# Mutating a minibinder against a Chloroflexota DUF433 protein

A surface that mixes charged side chains with exposed nonpolar ones requires a binder to cover the oily parts without stripping water from polar groups it cannot pair. Such a site, on a DUF433 domain-containing protein from Chloroflexota, was the target of a 70-residue helical minibinder. All structures and binding outcomes were computed, and none was measured experimentally.

Target sequence: MTLVIDVQPVPLETHKDGVVRIKGTRVTLDTVISAFLDGDTAEEIVEQYLSLELADVYAILGYYLKNRESVDKYLQKRQKQADKVRQENETHFPQSGLRERLLARQRDA

Starting binder: PSLEEMVRRLAKAYASGEVSEDEAARAVLEFMKENDVSRVYRLAQEQFDPVDLSSILKKVERLLAEEEAQ

This is the structural model for those sequences.
Amino acid sequence: MTLVIDVQPVPLETHKDGVVRIKGTRVTLDTVISAFLDGDTAEEIVEQYLSLELADVYAILGYYLKNRESVDKYLQKRQKQADKVRQENETHFPQSGLRERLLARQRDA
Amino acid sequence: PSLEEMVRRLAKAYASGEVSEDEAARAVLEFMKENDVSRVYRLAQEQFDPVDLSSILKKVERLLAEEEAQ
């Protein structure tokens, strides 16, 4: 009886916007790596997101450790994208006009 | 739970696929109706991926516009 050792794909998908997410979820690679670098264990990360499986988180962390330069470069690009998108969100969704529209609708809290 | 915790829970539920984009947008709109809009916006910026938030905010605008038309 012999253990068959298969190649297992990393559970990551690149989405249309260039954002890498955990397969089957909207959780980004950024989220998992940031939590890891902040000191969270894989178990702690899984507890925060019901859709994540522990094996997938460990696989992703292992991938990161083996491909640190590539992932860090990706994350650097993501930070630039995030800054740009945040700026666009403020222009596209101006808070002051929204506040006035909501007040005109008048809702009790 | 604090507004910060409610937004955090929503963002995590969205990321996990527990709530749809429509459900997230409705929840954000309700938070904005009941709280300071600037504070809800800043918390959402902190808790959601910015690309996801972009899509959610567009739906919030559409939902508000639908309410205004009725």

Each mutant was made from, and compared with, the best design so far, termed the incumbent. All mutations were in the binder.

## p.Leu53Phe

Leu53, in helix 4, only grazed target Asn89. Phenylalanine was predicted to strengthen binding, and this mutant became the incumbent. The ring's own marginal contact did not explain the gain. The effect may have been indirect: binder Val37 reached target Leu102, and binder Tyr41 formed hydrogen bonds to the backbone of target Asn89 and Phe93.

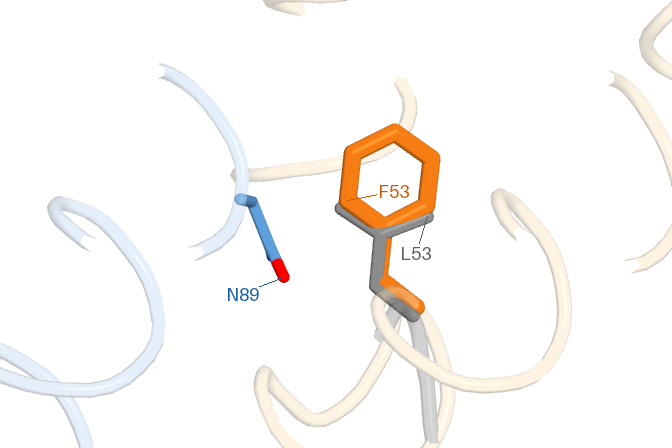
p.Leu53Phe beside target Asn89, with the old side chain gray, the new one orange and target residues blue. Only one of the repeated predictions is pictured each time, with dashes for its possible hydrogen bonds; the description keeps to bonds found in a majority of the models.

## p.Tyr41Leu + p.Asp52Ala

Besides making those hydrogen bonds, Tyr41 in helix 3 lay against target Gln95 and Leu98, while Asp52 in helix 4 formed a salt bridge with target Arg21. The modelled interaction got weaker. Leu41 touched only target Glu90, and Ala52 had no lasting partner. Losing either the ring or the ion pair could have been responsible.

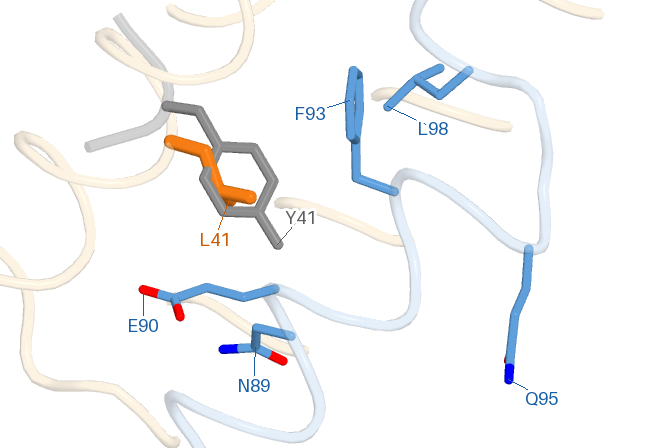
p.Tyr41Leu with target Asn89, Glu90, Phe93, Gln95 and Leu98.

## p.Ser38Gln + p.Ser54Gly

Ser38 in helix 3 hydrogen-bonded to target Gln95 and Arg99, and Ser54 in helix 4 to target Asn89. Predicted affinity decreased. Neither replacement kept these bonds, and glycine's flexibility may also have loosened the helix.

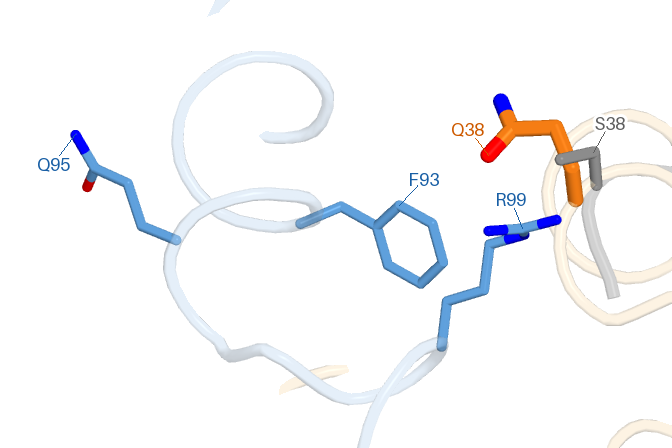
p.Ser38Gln with target Phe93, Gln95 and Arg99.

## p.Ser16Ile + p.Ser20Ile

Ser16, in helix 1, hydrogen-bonded to the backbone of target Leu50 and, through its own backbone, to target Ser51; Ser20, in the following loop, brushed target Arg26. Predicted binding was far weaker. Ile16 rested on target Tyr49 and Ser51 without either bond, Ile20 stayed peripheral, and neighboring binder residues lost contacts. Nonpolar bulk was probably a poor substitute for a hydroxyl that satisfied the target's backbone.

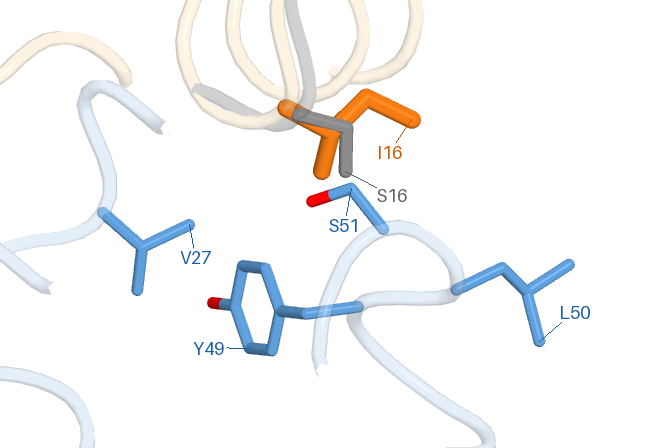
p.Ser16Ile with target Val27, Tyr49, Leu50 and Ser51.

## p.Leu57His + p.Glu61Tyr

In helix 4, Leu57 contacted target Asn89 and Phe93, while Glu61 touched Phe93 and paired with target Arg101. These mutations were predicted to destabilize the complex. His57 retained only Phe93; Tyr61 met target Phe93 and Leu98 and hydrogen-bonded to the Pro94 backbone. The new contacts apparently did not repay the lost salt bridge, the more polar residue at 57, or both.

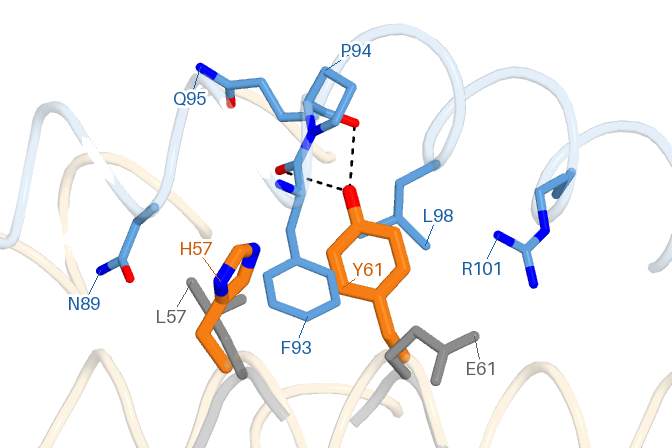
p.Leu57His + p.Glu61Tyr with target Asn89, Phe93, Pro94, Leu98 and Arg101.

## p.Lys12Arg

Lys12, in helix 1, hydrogen-bonded to target Gln48 and leaned on target Tyr49. Predicted affinity was essentially unchanged, so the incumbent stayed. Arginine preserved both contacts, suggesting that either long, basic side chain could serve.

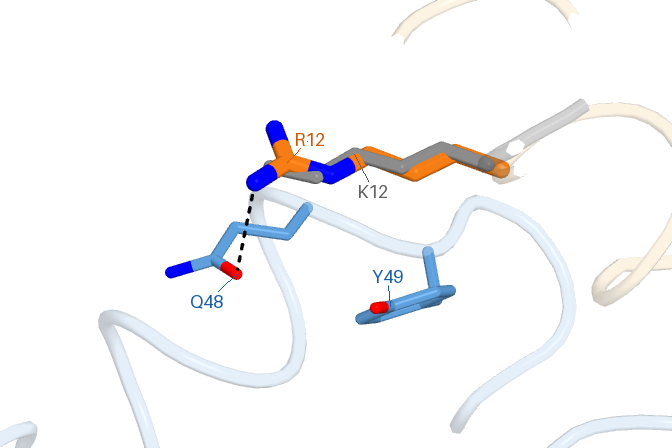
p.Lys12Arg with target Gln48 and Tyr49.

## p.Arg42Ser

Arg42, in helix 3, made only glancing contact with target Gln95. The modelled interaction remained about the same, and the mutation was not kept. Serine was equally detached, as expected at the interface's edge.

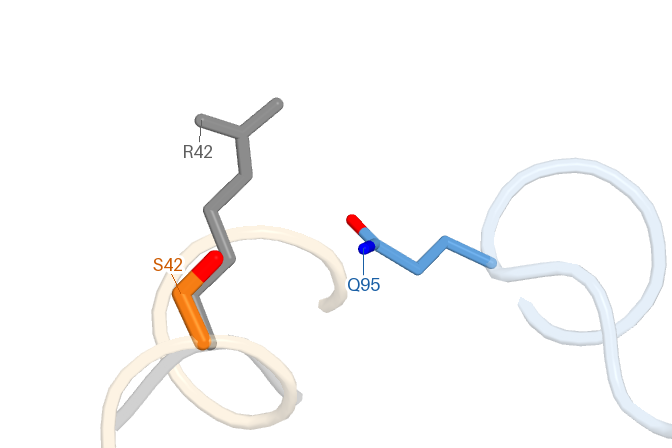
p.Arg42Ser beside target Gln95.

## p.Glu21Leu + p.Asp52Phe

Glu21, in helix 2, scarcely reached target Arg26, whereas Asp52 neutralized target Arg21. The pair was predicted to weaken binding greatly. Leu21 found no stable contact, and Phe52 lay against target Arg21, Arg26 and Thr28. As with alanine, the salt bridge vanished, suggesting that this basic patch needed a countercharge more than added bulk.

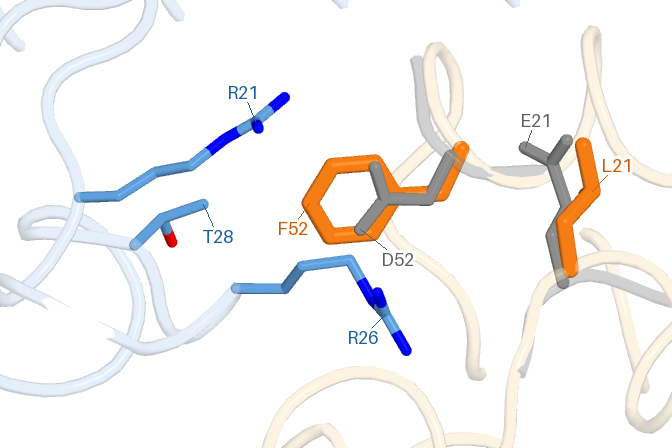
p.Glu21Leu + p.Asp52Phe with target Arg21, Arg26 and Thr28.

## p.Ser16Ala + p.Glu67Ile

Ser16 bonded to the target's Leu50–Ser51 loop, and Glu67, late in helix 4, formed a salt bridge with target Arg105. Predicted binding was weaker. Ala16 hardly met the loop, and Ile67 touched Arg105 without offsetting its charge. Polar pairing was lost at both sites, so the cost could not be assigned to one.

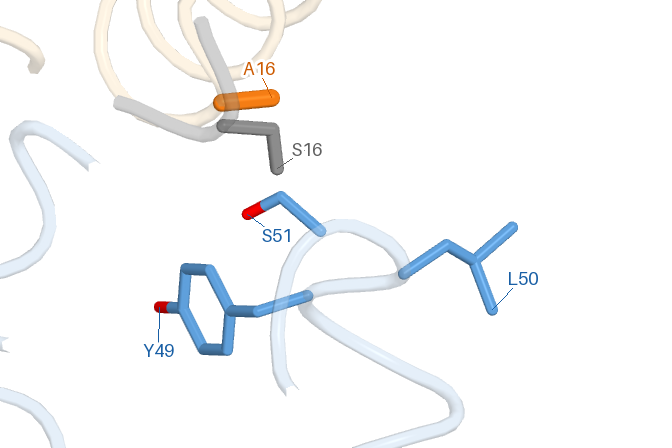
p.Ser16Ala with target Tyr49, Leu50 and Ser51.

## p.Pro50Ala + p.Ser54Ala

Pro50, at the start of helix 4, sat against target Ala82, Val85 and Arg86, and Ser54 bonded to target Asn89. Predicted affinity held about steady, leaving the incumbent in place. Ala50 kept the first two contacts, while Ala54 lost the hydrogen bond. That bond therefore seemed dispensable, at least with helix-favoring alanine in its place.

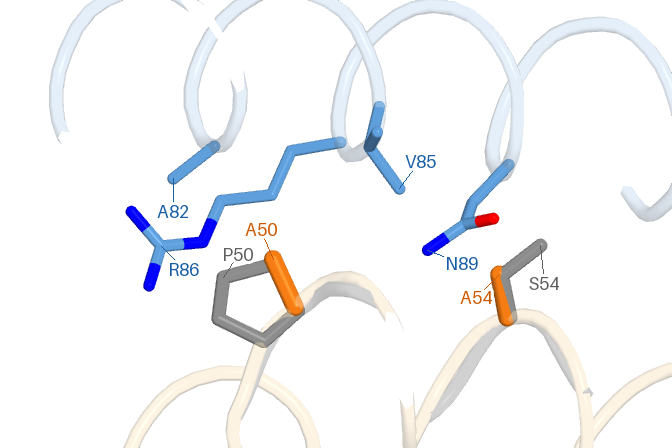
p.Pro50Ala + p.Ser54Ala with target Ala82, Val85, Arg86 and Asn89.

## p.Ser38Val + p.Tyr41Gln

Ser38 bonded to target Gln95 and Arg99, and Tyr41 spanned target residues from Asn89 to Leu98. Together, the mutations were predicted to weaken binding. Val38 merely skimmed Arg99, and Gln41 contacted only target Phe93. Helix 3 probably suffered from having both fewer hydrogen bonds and less packing.

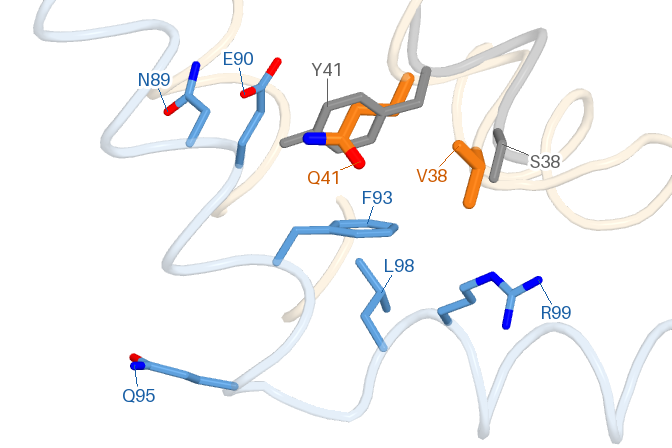
p.Ser38Val + p.Tyr41Gln with target Asn89, Glu90, Phe93, Gln95, Leu98 and Arg99.

## p.Tyr41Arg + p.Glu68Asp

Tyr41 bonded to the backbone of target Asn89 and Phe93; Glu68, in helix 4, paired with target Arg101 and touched Arg105. Predicted affinity fell. Arg41 lay on target Glu90 and Phe93 without those bonds, while Asp68 kept its salt bridge but lost Arg105. The missing aromatic ring was a plausible cause, although the shorter acid may have contributed.

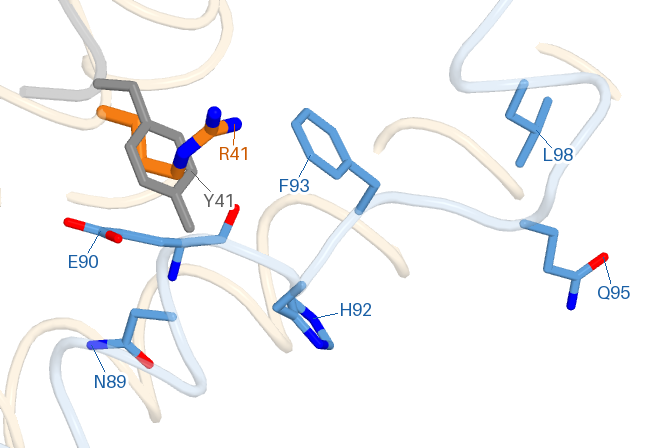
p.Tyr41Arg with target Asn89, Glu90, His92, Phe93, Gln95 and Leu98.

## p.Val51Asn + p.Ser54Tyr

Val51, in helix 4, lightly touched target residues including Asp17 and Val85, and Ser54 bonded to target Asn89. The modelled interaction weakened. Asn51 gained a hydrogen bond to Asp17, and Tyr54 settled against target Asn89 and Phe93. These added contacts did not account for the decline.

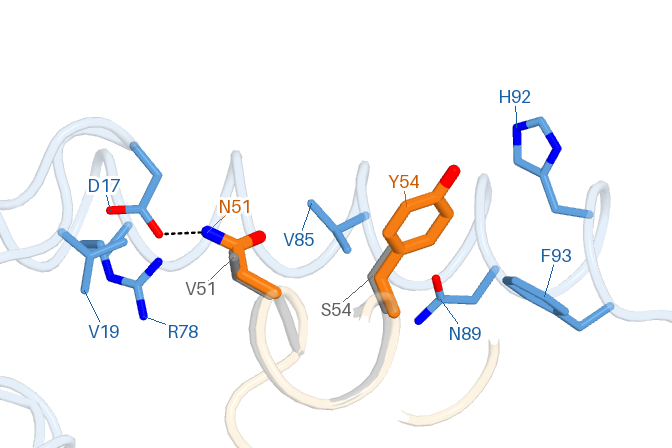
p.Val51Asn + p.Ser54Tyr with target Asp17, Arg78, Val85, Asn89 and Phe93.

## p.Tyr41Lys

Tyr41, with its backbone bonds and contacts to target Gln95 and Leu98, was replaced alone. Lysine was predicted to destabilize the complex. It hydrogen-bonded to the backbone of target Asn89 and Glu90 and touched Glu90 and Phe93, but binder Val37, Ser54 and Lys58 lost contacts. Hydrogen bonding apparently could not replace a broad, rigid ring.

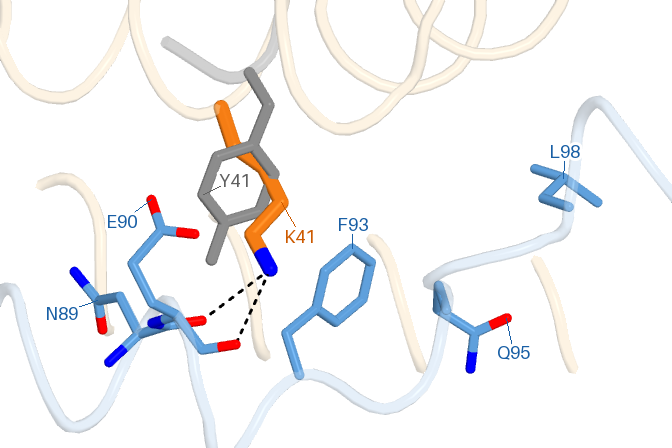
p.Tyr41Lys with target Asn89, Glu90, Phe93, Gln95 and Leu98.

## p.Tyr41Phe + p.Gln45Asn

Tyr41 bonded to target Asn89 and Phe93, while Gln45, one helical turn along, rested on target Arg86. Predicted binding was stronger, and this mutant became the incumbent. Phe41 nestled against target Asn89, Glu90 and Phe93, and Asn45 added hydrogen bonds to Asn89 and the Arg86 backbone. The ring may have supplied packing while the shorter amide took over polar pairing, but neither mutation was tested alone.

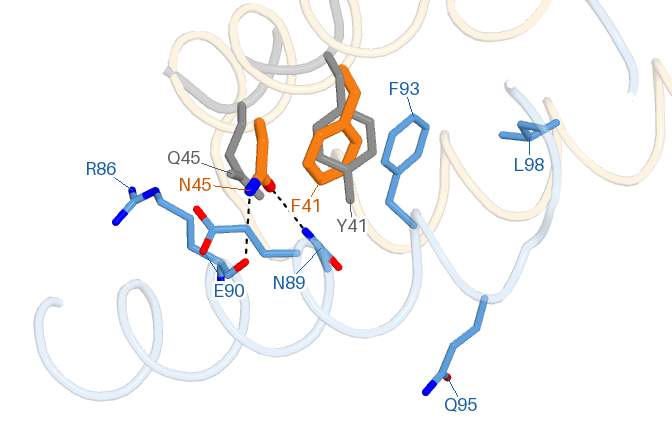
p.Tyr41Phe + p.Gln45Asn with target Arg86, Asn89, Glu90 and Phe93.

## p.Lys12Trp + p.Ser16Lys

Lys12 and Ser16 hydrogen-bonded to target Gln48, Leu50 and Ser51. Predicted affinity decreased sharply. Trp12 kept only contact with target Tyr49, Lys16 made neither of serine's bonds, and binder Ala15 and Glu18 lost their packing. The larger side chains probably kept helix 1 from seating closely.

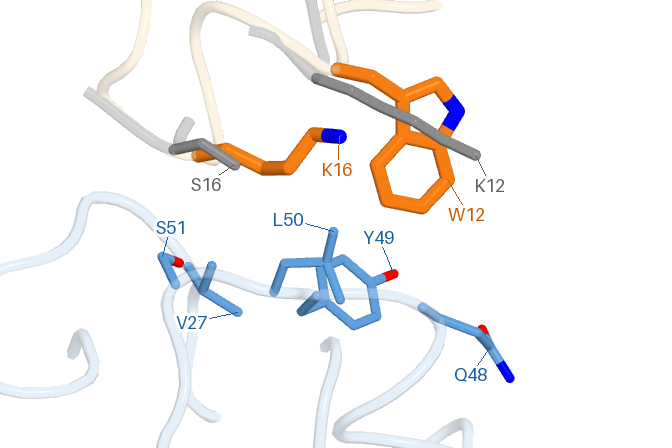
p.Lys12Trp + p.Ser16Lys with target Val27, Gln48, Tyr49, Leu50 and Ser51.

## What the predictions favor

The best design carried p.Tyr41Phe + p.Gln45Asn + p.Leu53Phe. Its predicted binding was far stronger than that of the starting binder, and its interface was modelled with confidence.

Final binder: PSLEEMVRRLAKAYASGEVSEDEAARAVLEFMKENDVSRVFRLANEQFDPVDFSSILKKVERLLAEEEAQ

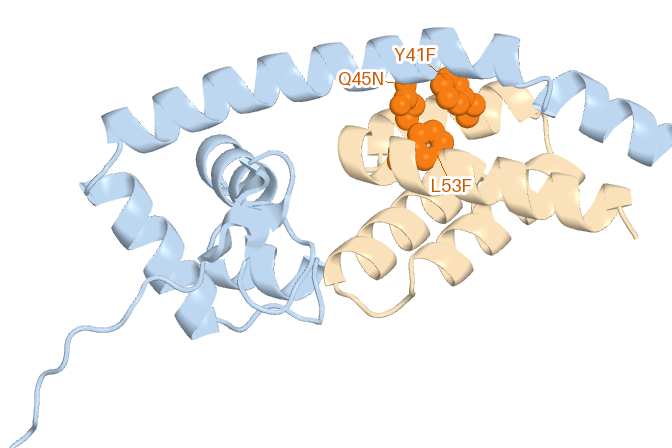
The final complex, with the target pale blue, the binder pale orange and side chains that differ from the start as orange spheres.

Around helix 1, the predictions favored lysine or arginine at binder position 12 and serine at 16, beside Ala15, whose backbone bonded to target Arg26 and Val27. Every mutant lacking Ser16 had weaker predicted binding, although each carried a second mutation.

In helix 3, they favored an aromatic residue at 41 near target Phe93, best as phenylalanine accompanied by Asn45. Phenylalanine was also preferred at 53, probably for indirect reasons. Binder Leu29, Met32, Val37, Val60 and Leu64, none of them varied, covered target Leu98 and Leu102 between them.

Target Arg21, Arg78, Arg86, Arg101 and Arg105 were met by binder Asp52, Asp49, Glu46, Glu68 and Glu67, respectively. Position 42 tolerated serine, and positions 50 and 54 together tolerated alanine. The predictions argued against removing the acid at 52, putting nonaromatic residues at 41, or trading the serine at 16 for bulk, even when the replacement made contacts of its own.